# Substitutions at an antibody interface with a DUF3303 protein

The target is a DUF3303 domain-containing protein from Actinomycetes. The site considered here spans β-strands, adjoining loops and a short stretch of helix, and it mixes acidic side chains with threonines and aromatic residues.

Target sequence: MKYVISWLAKPSLGEAEIARSLQVFGKWTPSETVTFEQFLGRADARGGFAVVTTDDVNAVVRDMAIFGTWFDMDVVPVVEVGDLAAISGEALAFIASVG

Starting antibody Fv: VH: QVQLVQSGAEVKKPGASVKVSCKASGYTFTKHNMHWVRQAPGQGLEWMGHIDIVMDYTKYAPRLQDRVTMTRDTSTSTVYMELSSLRSEDTAVYYCARYHTSDDDSDYATAYWGQGTTVTVSS VL: DVVMTQSPLSLPVTLGQPASISCKSSQSVLYSNGINYLNWFQQRPGQSPRRLIYKASNRASGVPDRFSGSGSGTDFTLKISRVEAEDVGVYYCMQSLHSPRTFGQGTRLEIK

Predicted starting complex, target first:
């Protein structure tokens, strides 16, 4: 399963909370069951994005629980756009057949 | 087309180091981990470790972890495996392999292996 | 380390007949998501290994349907329904749930 993860620093974070989050990130290692395809920071320094592939959703949940203290975490399961287009076409065909 | 092309055969003396390269082409280099597996003459396969290309994170087999280093160069789409303090027991064919252990996607399900690099350790 | 034990280690087979290879793991490779992280690889003489089966029972792309995998937990089987001359080689199971990833010792398939 592929996931797009985004995070934003909570509005309430001050210097001490930010420093603590960086300390935790410095000790954090990614699970070997998760492959990162992209790992990007926002240019405004307010958060970032990751694209990951895994069959172990619990590894994703663990990371959300760790960093959710400092960040509003958003996790979206995704599919390839080509697959989405094919599925949407099938759905439209079913809708058209109702009648 | 996915290809993994490894550097040529090496002959080394005990106590030396060897660095084997694996150049990837035909896919987005950063989307996949790279594994190293070796095979001593007449023996089975031994997993040595892997590298996550995006995170630059490595995991090694415990019996090798004090002697092996895996690195990557994203500008050349190349992964390197270096094994130090060589012994005669390290004589083997060394393979790089791109495979994913946990995905239903047919692109990730397909395993690709390099042609192998023979490393001979002799005095 | 999780020990993967294959049997038999040598498997002579008549062309066109079925073949079966057992793989047993010292620890379960069935994860809480319901997936068995068990792979089968084939290595033909003088060639690099190739994956045949992943997640215990799924054939990799381009693998003939005469190859099938089954089993769960600690006991797994690779079957070849009708052995062909091109099937000669060494077959390895590998678990990919536990670190380090470990291979079975191999089963040499030969035509008798």
């Amino acid at each position: 399963m592929k996931y797009v993860i985004s995070w934003l620093a909570k509005p309430s974070l001050g210097e001490a909370e930010i420093a603590r989050s960086l300390q935790v990130f410095g000790k954090w290692t990614p699970s070997e069951t998760v492959t990162f395809e992209q790992f990007l920071g926002r240019a405004d320094a307010r958060g970032g994005f990751a694209v990951v592939t895994t069959d172990d959703v619990n590894a994703v949940v663990r990371d959300m629980a760790i960093f959710g203290t400092w960040f509003d975490m958003d996790v979206v399961p995704v599919v390839e756009v080509g697959d989405l287009a094919a599925i949407s076409g099938e759905a439209l065909a079913f809708i058209a057949s109702v009648g | 087309q996915v290809q993994l092309v490894q550097s040529g055969a090496e002959v080394k003396k005990p106590g030396a180091s060897v660095k084997v390269s694996c150049k990837a082409s035909g896919y987005t280099f950063t989307k996949h981990n790279m594994h190293w597996v070796r095979q001593a003459p007449g023996q089975g396969l031994e997993w040595m470790g892997h590298i996550d290309i995006v995170m630059d994170y490595t995991k090694y087999a415990p019996r090798l972890q004090d002697r092996v280093t895996m690195t990557r160069d994203t500008s050349t789409s190349t992964v390197y495996m270096e094994l130090s303090s060589l012994r005669s027991e390290d004589t083997a064919v060394y393979y790089c392999a791109r495979y994913h252990t946990s995905d239903d996607d047919s692109d990730y399900a397909t395993a690709y292996w390099g042609q192998g690099t023979t490393v001979t350790v002799s005095s | 380390d999780v020990v993967m034990t294959q049997s038999p280690l040598s498997l002579p087979v008549t062309l066109g007949q079925p073949a079966s290879i057992s793989c047993k793991s010292s620890q379960s490779v069935l994860y809480s998501n319901g997936i068995n992280y068990l792979n089968w690889f084939q290595q033909r003489p003088g060639q690099s290994p190739r994956r045949l089966i992943y997640k215990a029972s799924n054939r990799a792309s381009g693998v003939p349907d005469r190859f099938s995998g089954s089993g769960s937990g600690t006991d797994f089987t690779l079957k070849i329904s009708r052995v062909e001359a091109e099937d000669v080689g060494v077959y390895y199971c590998m678990q990919s749930l536990h670190s380090p990833r470990t291979f079975g010792q191999g089963t040499r398939l030969e035509i008798k």

Numbering is sequential along each chain. Binder residues are marked VH or VL, and unmarked residues belong to the target. All structures and binding changes are computational predictions, not measurements. Each candidate is built on and compared with the reference, the best design so far, which is initially the starting Fv.

## VH CDR2 and the aromatic patch

For binding to the target, VH Thr30Asn + VH Met55Ile + VH Asp103Gln is predicted to be harmful. In the reference, VH Met55 lies against Trp28, Pro30, Phe36 and Phe39, VH Thr30 grazes the site, and VH Asp103 rests on Thr53. Branched isoleucine may fit the aromatic patch less well than flexible methionine, but the candidate cannot be placed reliably, and no single substitution can be blamed.

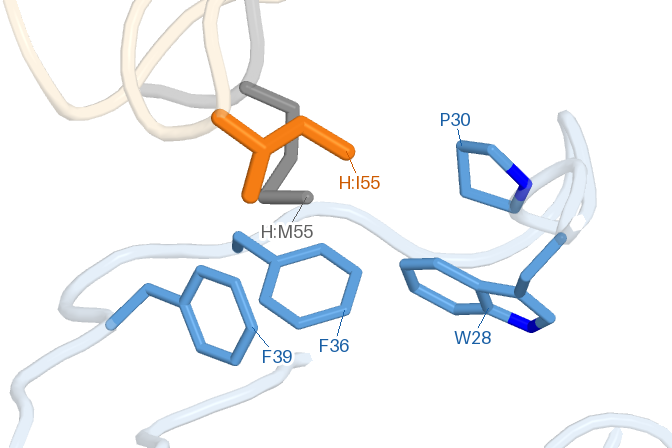
VH Met55Ile beside Trp28, Pro30, Phe36 and Phe39, with the old side chain gray, the new one orange and target residues blue. Dashes in these pictures mark polar contacts in a single prediction; the discussion ignores those that don't recur across predictions.

Predicted binding by the VH Val54Tyr + VH Met55Trp + VL Lys55Arg variant trails that of the reference. VH Val54 originally sits against Phe36, Glu37 and Gln38, while VL Lys55 forms a salt bridge with Asp55. Adjacent large rings could crowd the patch, although the new geometry is uncertain and the arginine may also contribute.

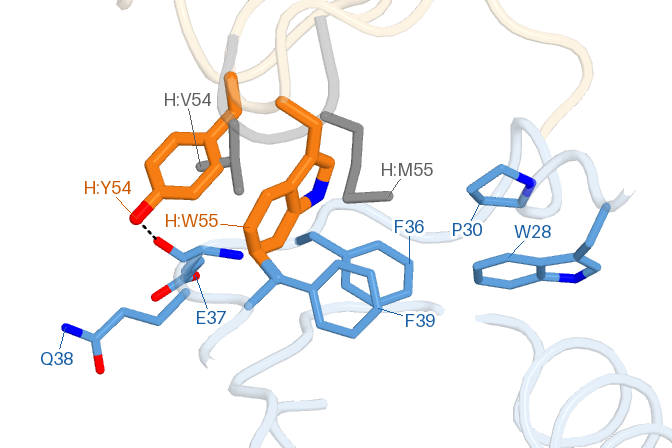
VH Val54Tyr and VH Met55Trp with target Trp28, Pro30 and Phe36 through Phe39.

## The acidic residues facing CDR1 and CDR3

All told, the VL Tyr31Ser variant is expected to bind more weakly. The tyrosine leans on Asp56 and hydrogen-bonds to it. Serine keeps a hydroxyl but has much less reach, which may matter in this reference; its own contacts are unresolved.

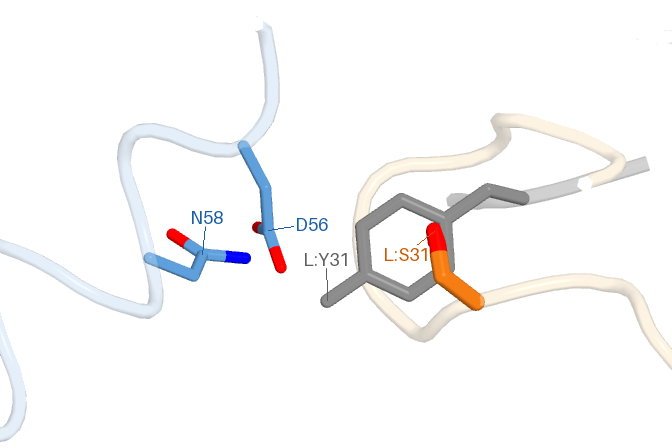
VL Tyr31Ser near target Asp56 and Asn58.

With VL Asn33Ser applied, modelled binding is reduced. The asparagine hydrogen-bonds to the backbone of Asp55. The shorter serine might not span that gap, though there is no dependable structure to confirm it.

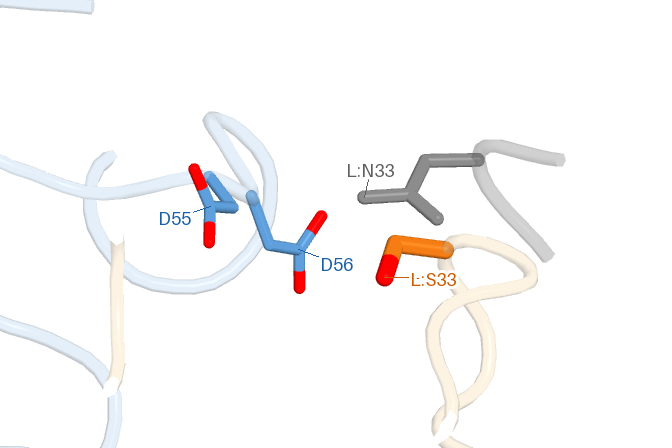
VL Asn33Ser beside target Asp55 and Asp56.

Introduced into the reference, VH His100Ser + VL Tyr37Lys + VL Arg101Tyr produces a predicted loss in binding. VH His100 originally hydrogen-bonds to Thr35, VL Arg101 pairs with Glu32, and VL Tyr37 only brushes Asp55. A lysine near that aspartate plausibly cannot repay the removal of the histidine and the salt bridge, but the complex is poorly defined and the effects cannot be separated.

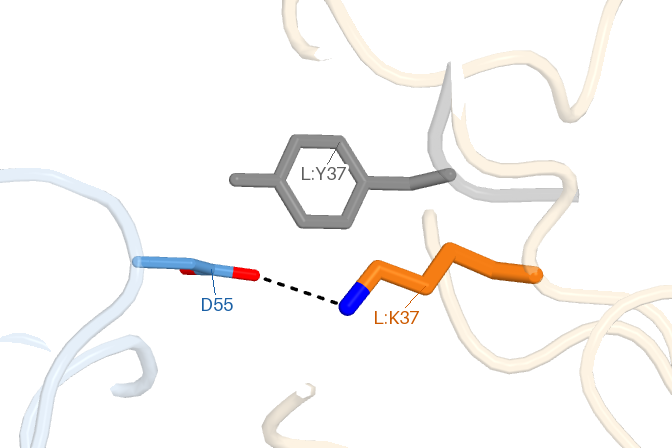
VL Tyr37Lys next to target Asp55.

With VH Tyr108Thr, the model suggests that the binder may well bind just as before. The tyrosine hydrogen-bonds to Glu37 and rests on Thr53, whereas threonine makes no lasting contact, and VH Met55 also loses touch with Pro30. The contacts do not explain why these losses are tolerated. The reference keeps its tyrosine.

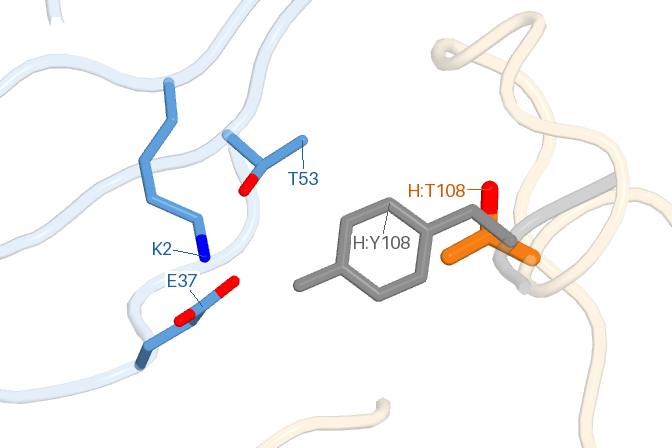
VH Tyr108Thr with target Lys2, Glu37 and Thr53.

For target binding, VL Ser32Tyr is computed to be detrimental. The serine lies at the edge of contact with Asn58. A bulky ring may be hard to accommodate there, although its position cannot be established.

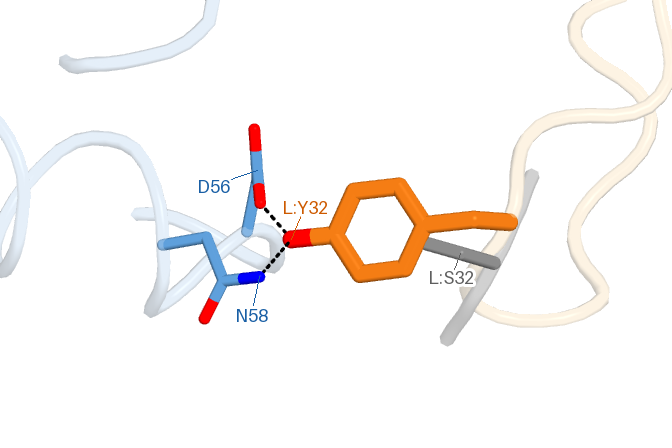
VL Ser32Tyr near target Asp56 and Asn58.

Modelled binding by the VH Lys31Val variant falls short of the reference. The lysine lies against Glu37 but also near the like-charged Lys2. Valine would remove that repulsion, so the result suggests that a long, positive side chain beside Glu37 is worth more. The candidate yields no trustworthy arrangement to check this against.

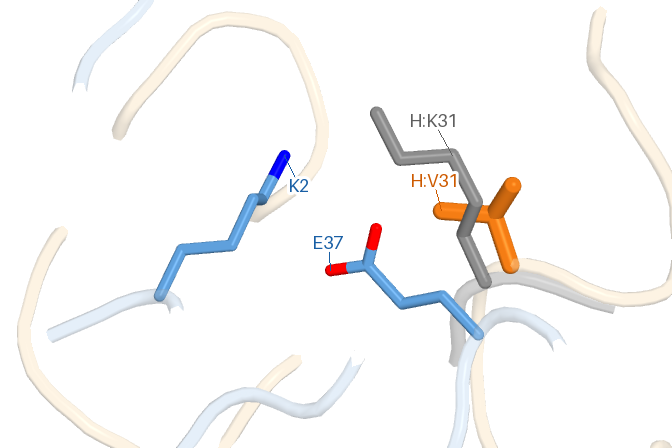
VH Lys31Val with target Lys2 and Glu37.

Overall, the VL Ile35Arg variant is predicted to bind more weakly. The isoleucine sits against Asp55, and arginine would seem to complement that charge, yet no clear binding geometry emerges. Because VL Lys55 already pairs with Asp55, another cation may add little while disturbing the packing.

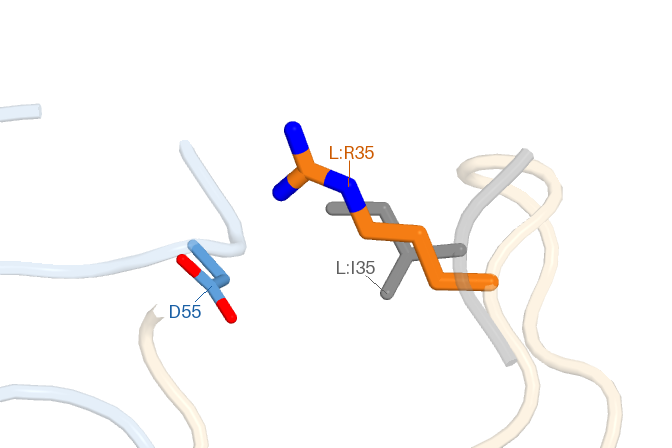
VL Ile35Arg beside target Asp55.

## VH CDR2 and the target loop backbone

With VH Asp52Val applied, binding is expected to be maintained. The aspartate only skims Val34, Thr35 and Phe36, and valine holds no steady contact, so little appears to be lost or gained. The starting Fv remains the reference.

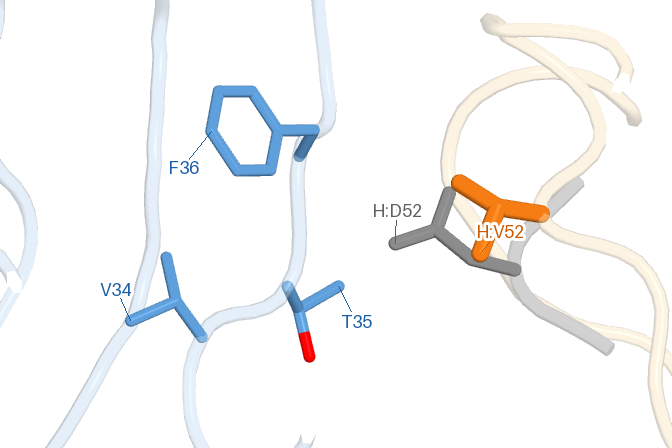
VH Asp52Val near target Val34, Thr35 and Phe36.

Placed in the reference, VH Asp52Arg produces a predicted gain in binding. Arginine lies against Pro30 and hydrogen-bonds to the backbone of Ser31 and Val34, while VH His50 gives up its contact with Glu32. Since valine removes the negative charge without benefit, the gain probably reflects arginine's reach and its ability to donate hydrogen bonds to backbone carbonyls. This candidate becomes the reference.

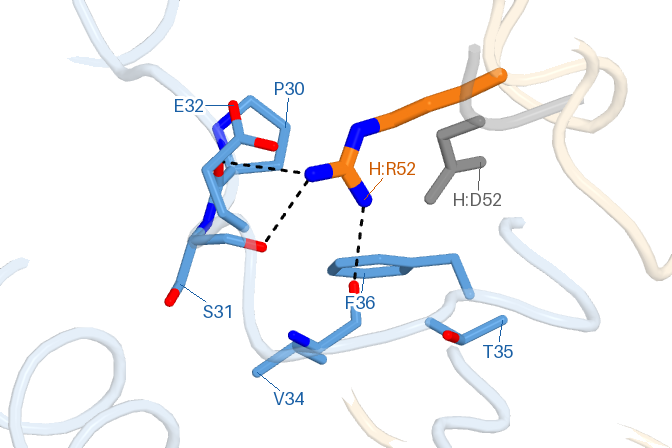
VH Asp52Arg with target Pro30, Ser31, Glu32 and Val34.

## VL CDR1 and VH CDR3 around Asp55 to Asn58

With VL Tyr31Ser, now alongside VH Arg52, the binder may well bind more avidly, according to the model. In this reference the tyrosine hydrogen-bonds to Asp56 and Arg62, whereas serine scarcely reaches Asp56. A salt bridge from VH Lys59 to Glu32 also disappears. However, new hydrogen bonds join VL Ser32 to Asn58, VH Thr101 to the Thr33 backbone, and VH Asp104 to the Met1 backbone.

The smaller residue may let the Fv settle differently once VH Arg52 holds the target loop. The same substitution is unfavorable in the starting Fv, so its value depends on context. Here it is carried forward.

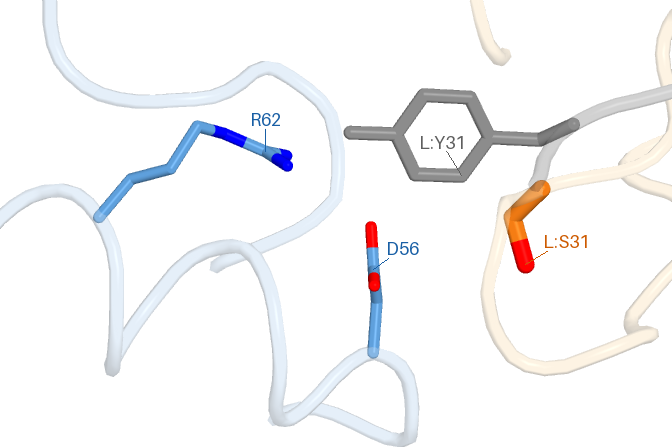
VL Tyr31Ser with target Asp56 and Arg62.

For binding, VL Ser32Tyr + VL Lys55Leu + VL Ser96Thr is predicted to be harmful. At VL position 32, the hydrogen bond to Asn58 gives way to simple packing. Leucine cannot keep the salt bridge to Asp55, and VL Ile35 loses its contact there too. VL position 96 stays marginal to Glu32 and Thr33. The lost polar interactions are the likeliest cause, though their shares are unknown.

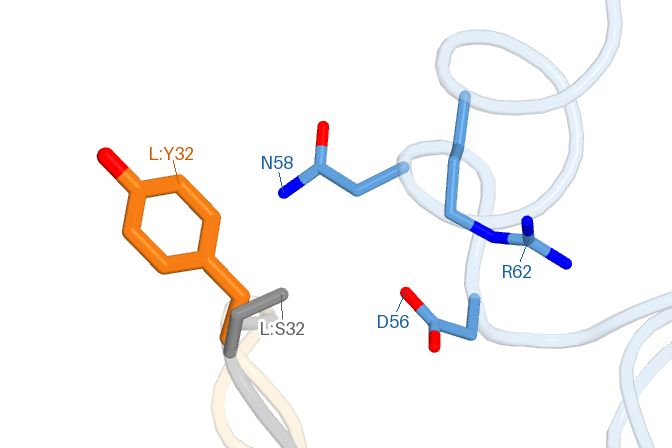
VL Ser32Tyr among target Asp56, Asn58 and Arg62.

Computed binding by the VH Asp103Asn variant resembles that of the reference. The aspartate hydrogen-bonds through its backbone to Asp55, at the price of bringing like charges together, while asparagine simply rests against Asp55. Relief of the repulsion may offset the lost bond. The substitution is not retained.

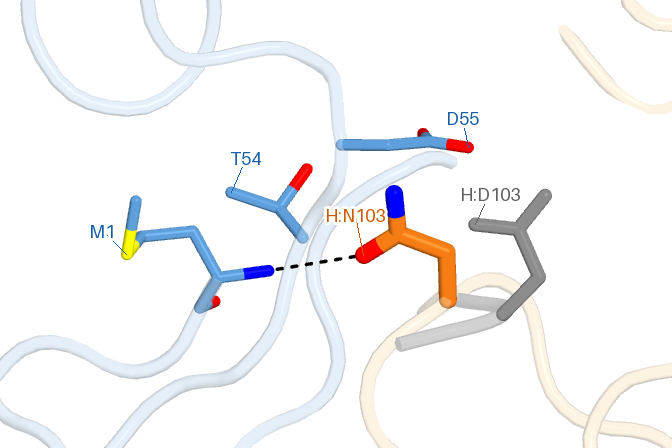
VH Asp103Asn with target Met1, Thr54 and Asp55.

All told, the VH Asp104Ala + VH Thr110Phe + VL Asn33Ser variant is predicted to bind more strongly. In this reference VL Asn33 merely lies against Asp56, without its earlier bond to the Asp55 backbone. Serine keeps that packing and adds hydrogen bonds to Asp56 and the Asn58 backbone. VH Ala104 gives up the bond to Met1 but removes a negative charge near Asp55, and VH position 110 makes no stable target contact before or after.

Elsewhere, VH His100 gains contacts with Glu37 and Thr53, while VH Thr101 loses its bond to the Thr33 backbone. Reduced repulsion and new hydrogen bonds could both help, but no substitution can be credited individually, especially as VL Asn33Ser alone is unfavorable in the starting Fv. This candidate becomes the reference.

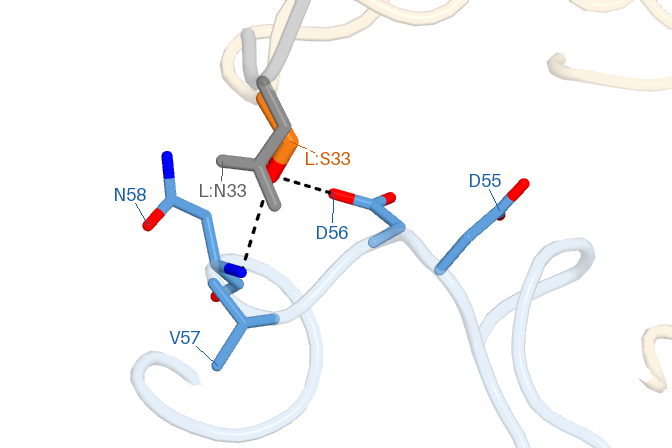
VL Asn33Ser beside target Asp55, Asp56, Val57 and Asn58.

## The interface as a whole

The best design carries VH Asp52Arg + VH Asp104Ala + VH Thr110Phe + VL Tyr31Ser + VL Asn33Ser. It is predicted to bind far better than the starting Fv, and its interface is modelled with confidence.

Its sequence: VH: QVQLVQSGAEVKKPGASVKVSCKASGYTFTKHNMHWVRQAPGQGLEWMGHIRIVMDYTKYAPRLQDRVTMTRDTSTSTVYMELSSLRSEDTAVYYCARYHTSDADSDYAFAYWGQGTTVTVSS VL: DVVMTQSPLSLPVTLGQPASISCKSSQSVLSSSGINYLNWFQQRPGQSPRRLIYKASNRASGVPDRFSGSGSGTDFTLKISRVEAEDVGVYYCMQSLHSPRTFGQGTRLEIK

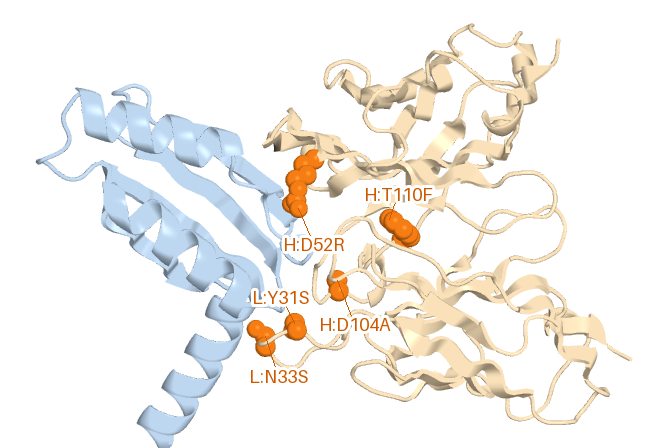
The whole final complex, with the target pale blue, the binder pale orange and side chains that differ from the start as orange spheres.

In VH, the predictions favor a long hydrogen-bond donor, arginine, at position 52 to engage the target backbone at Pro30, Ser31 and Val34. Beside it, they favor nonaromatic hydrophobic residues, VH Val54 and VH Met55, against the aromatic patch. VH Lys31 lies against Glu37, while the polar VH His100 and VH Thr101 together engage Thr35, Glu37 and Thr53.

In VL, the favored design pairs cations with target acids, VL Lys55 with Asp55 and VL Arg101 with Glu32, and keeps VL Ile35 and VL Tyr37 around Asp55. Small serines at VL positions 31 to 33 suit the surface near Asp56 and Asn58, although those at VL positions 31 and 33 are favored only in designs that already contain VH Arg52.

The predictions argue against tyrosine at VL position 32, arginine at VL position 35 and valine at VH position 31. Less directly, since the evidence comes from combined substitutions, they discourage replacing VH Met55 or removing the VL salt bridges. Despite the site's acidity, added positive charge appears useful only where the side chain can reach a suitable partner.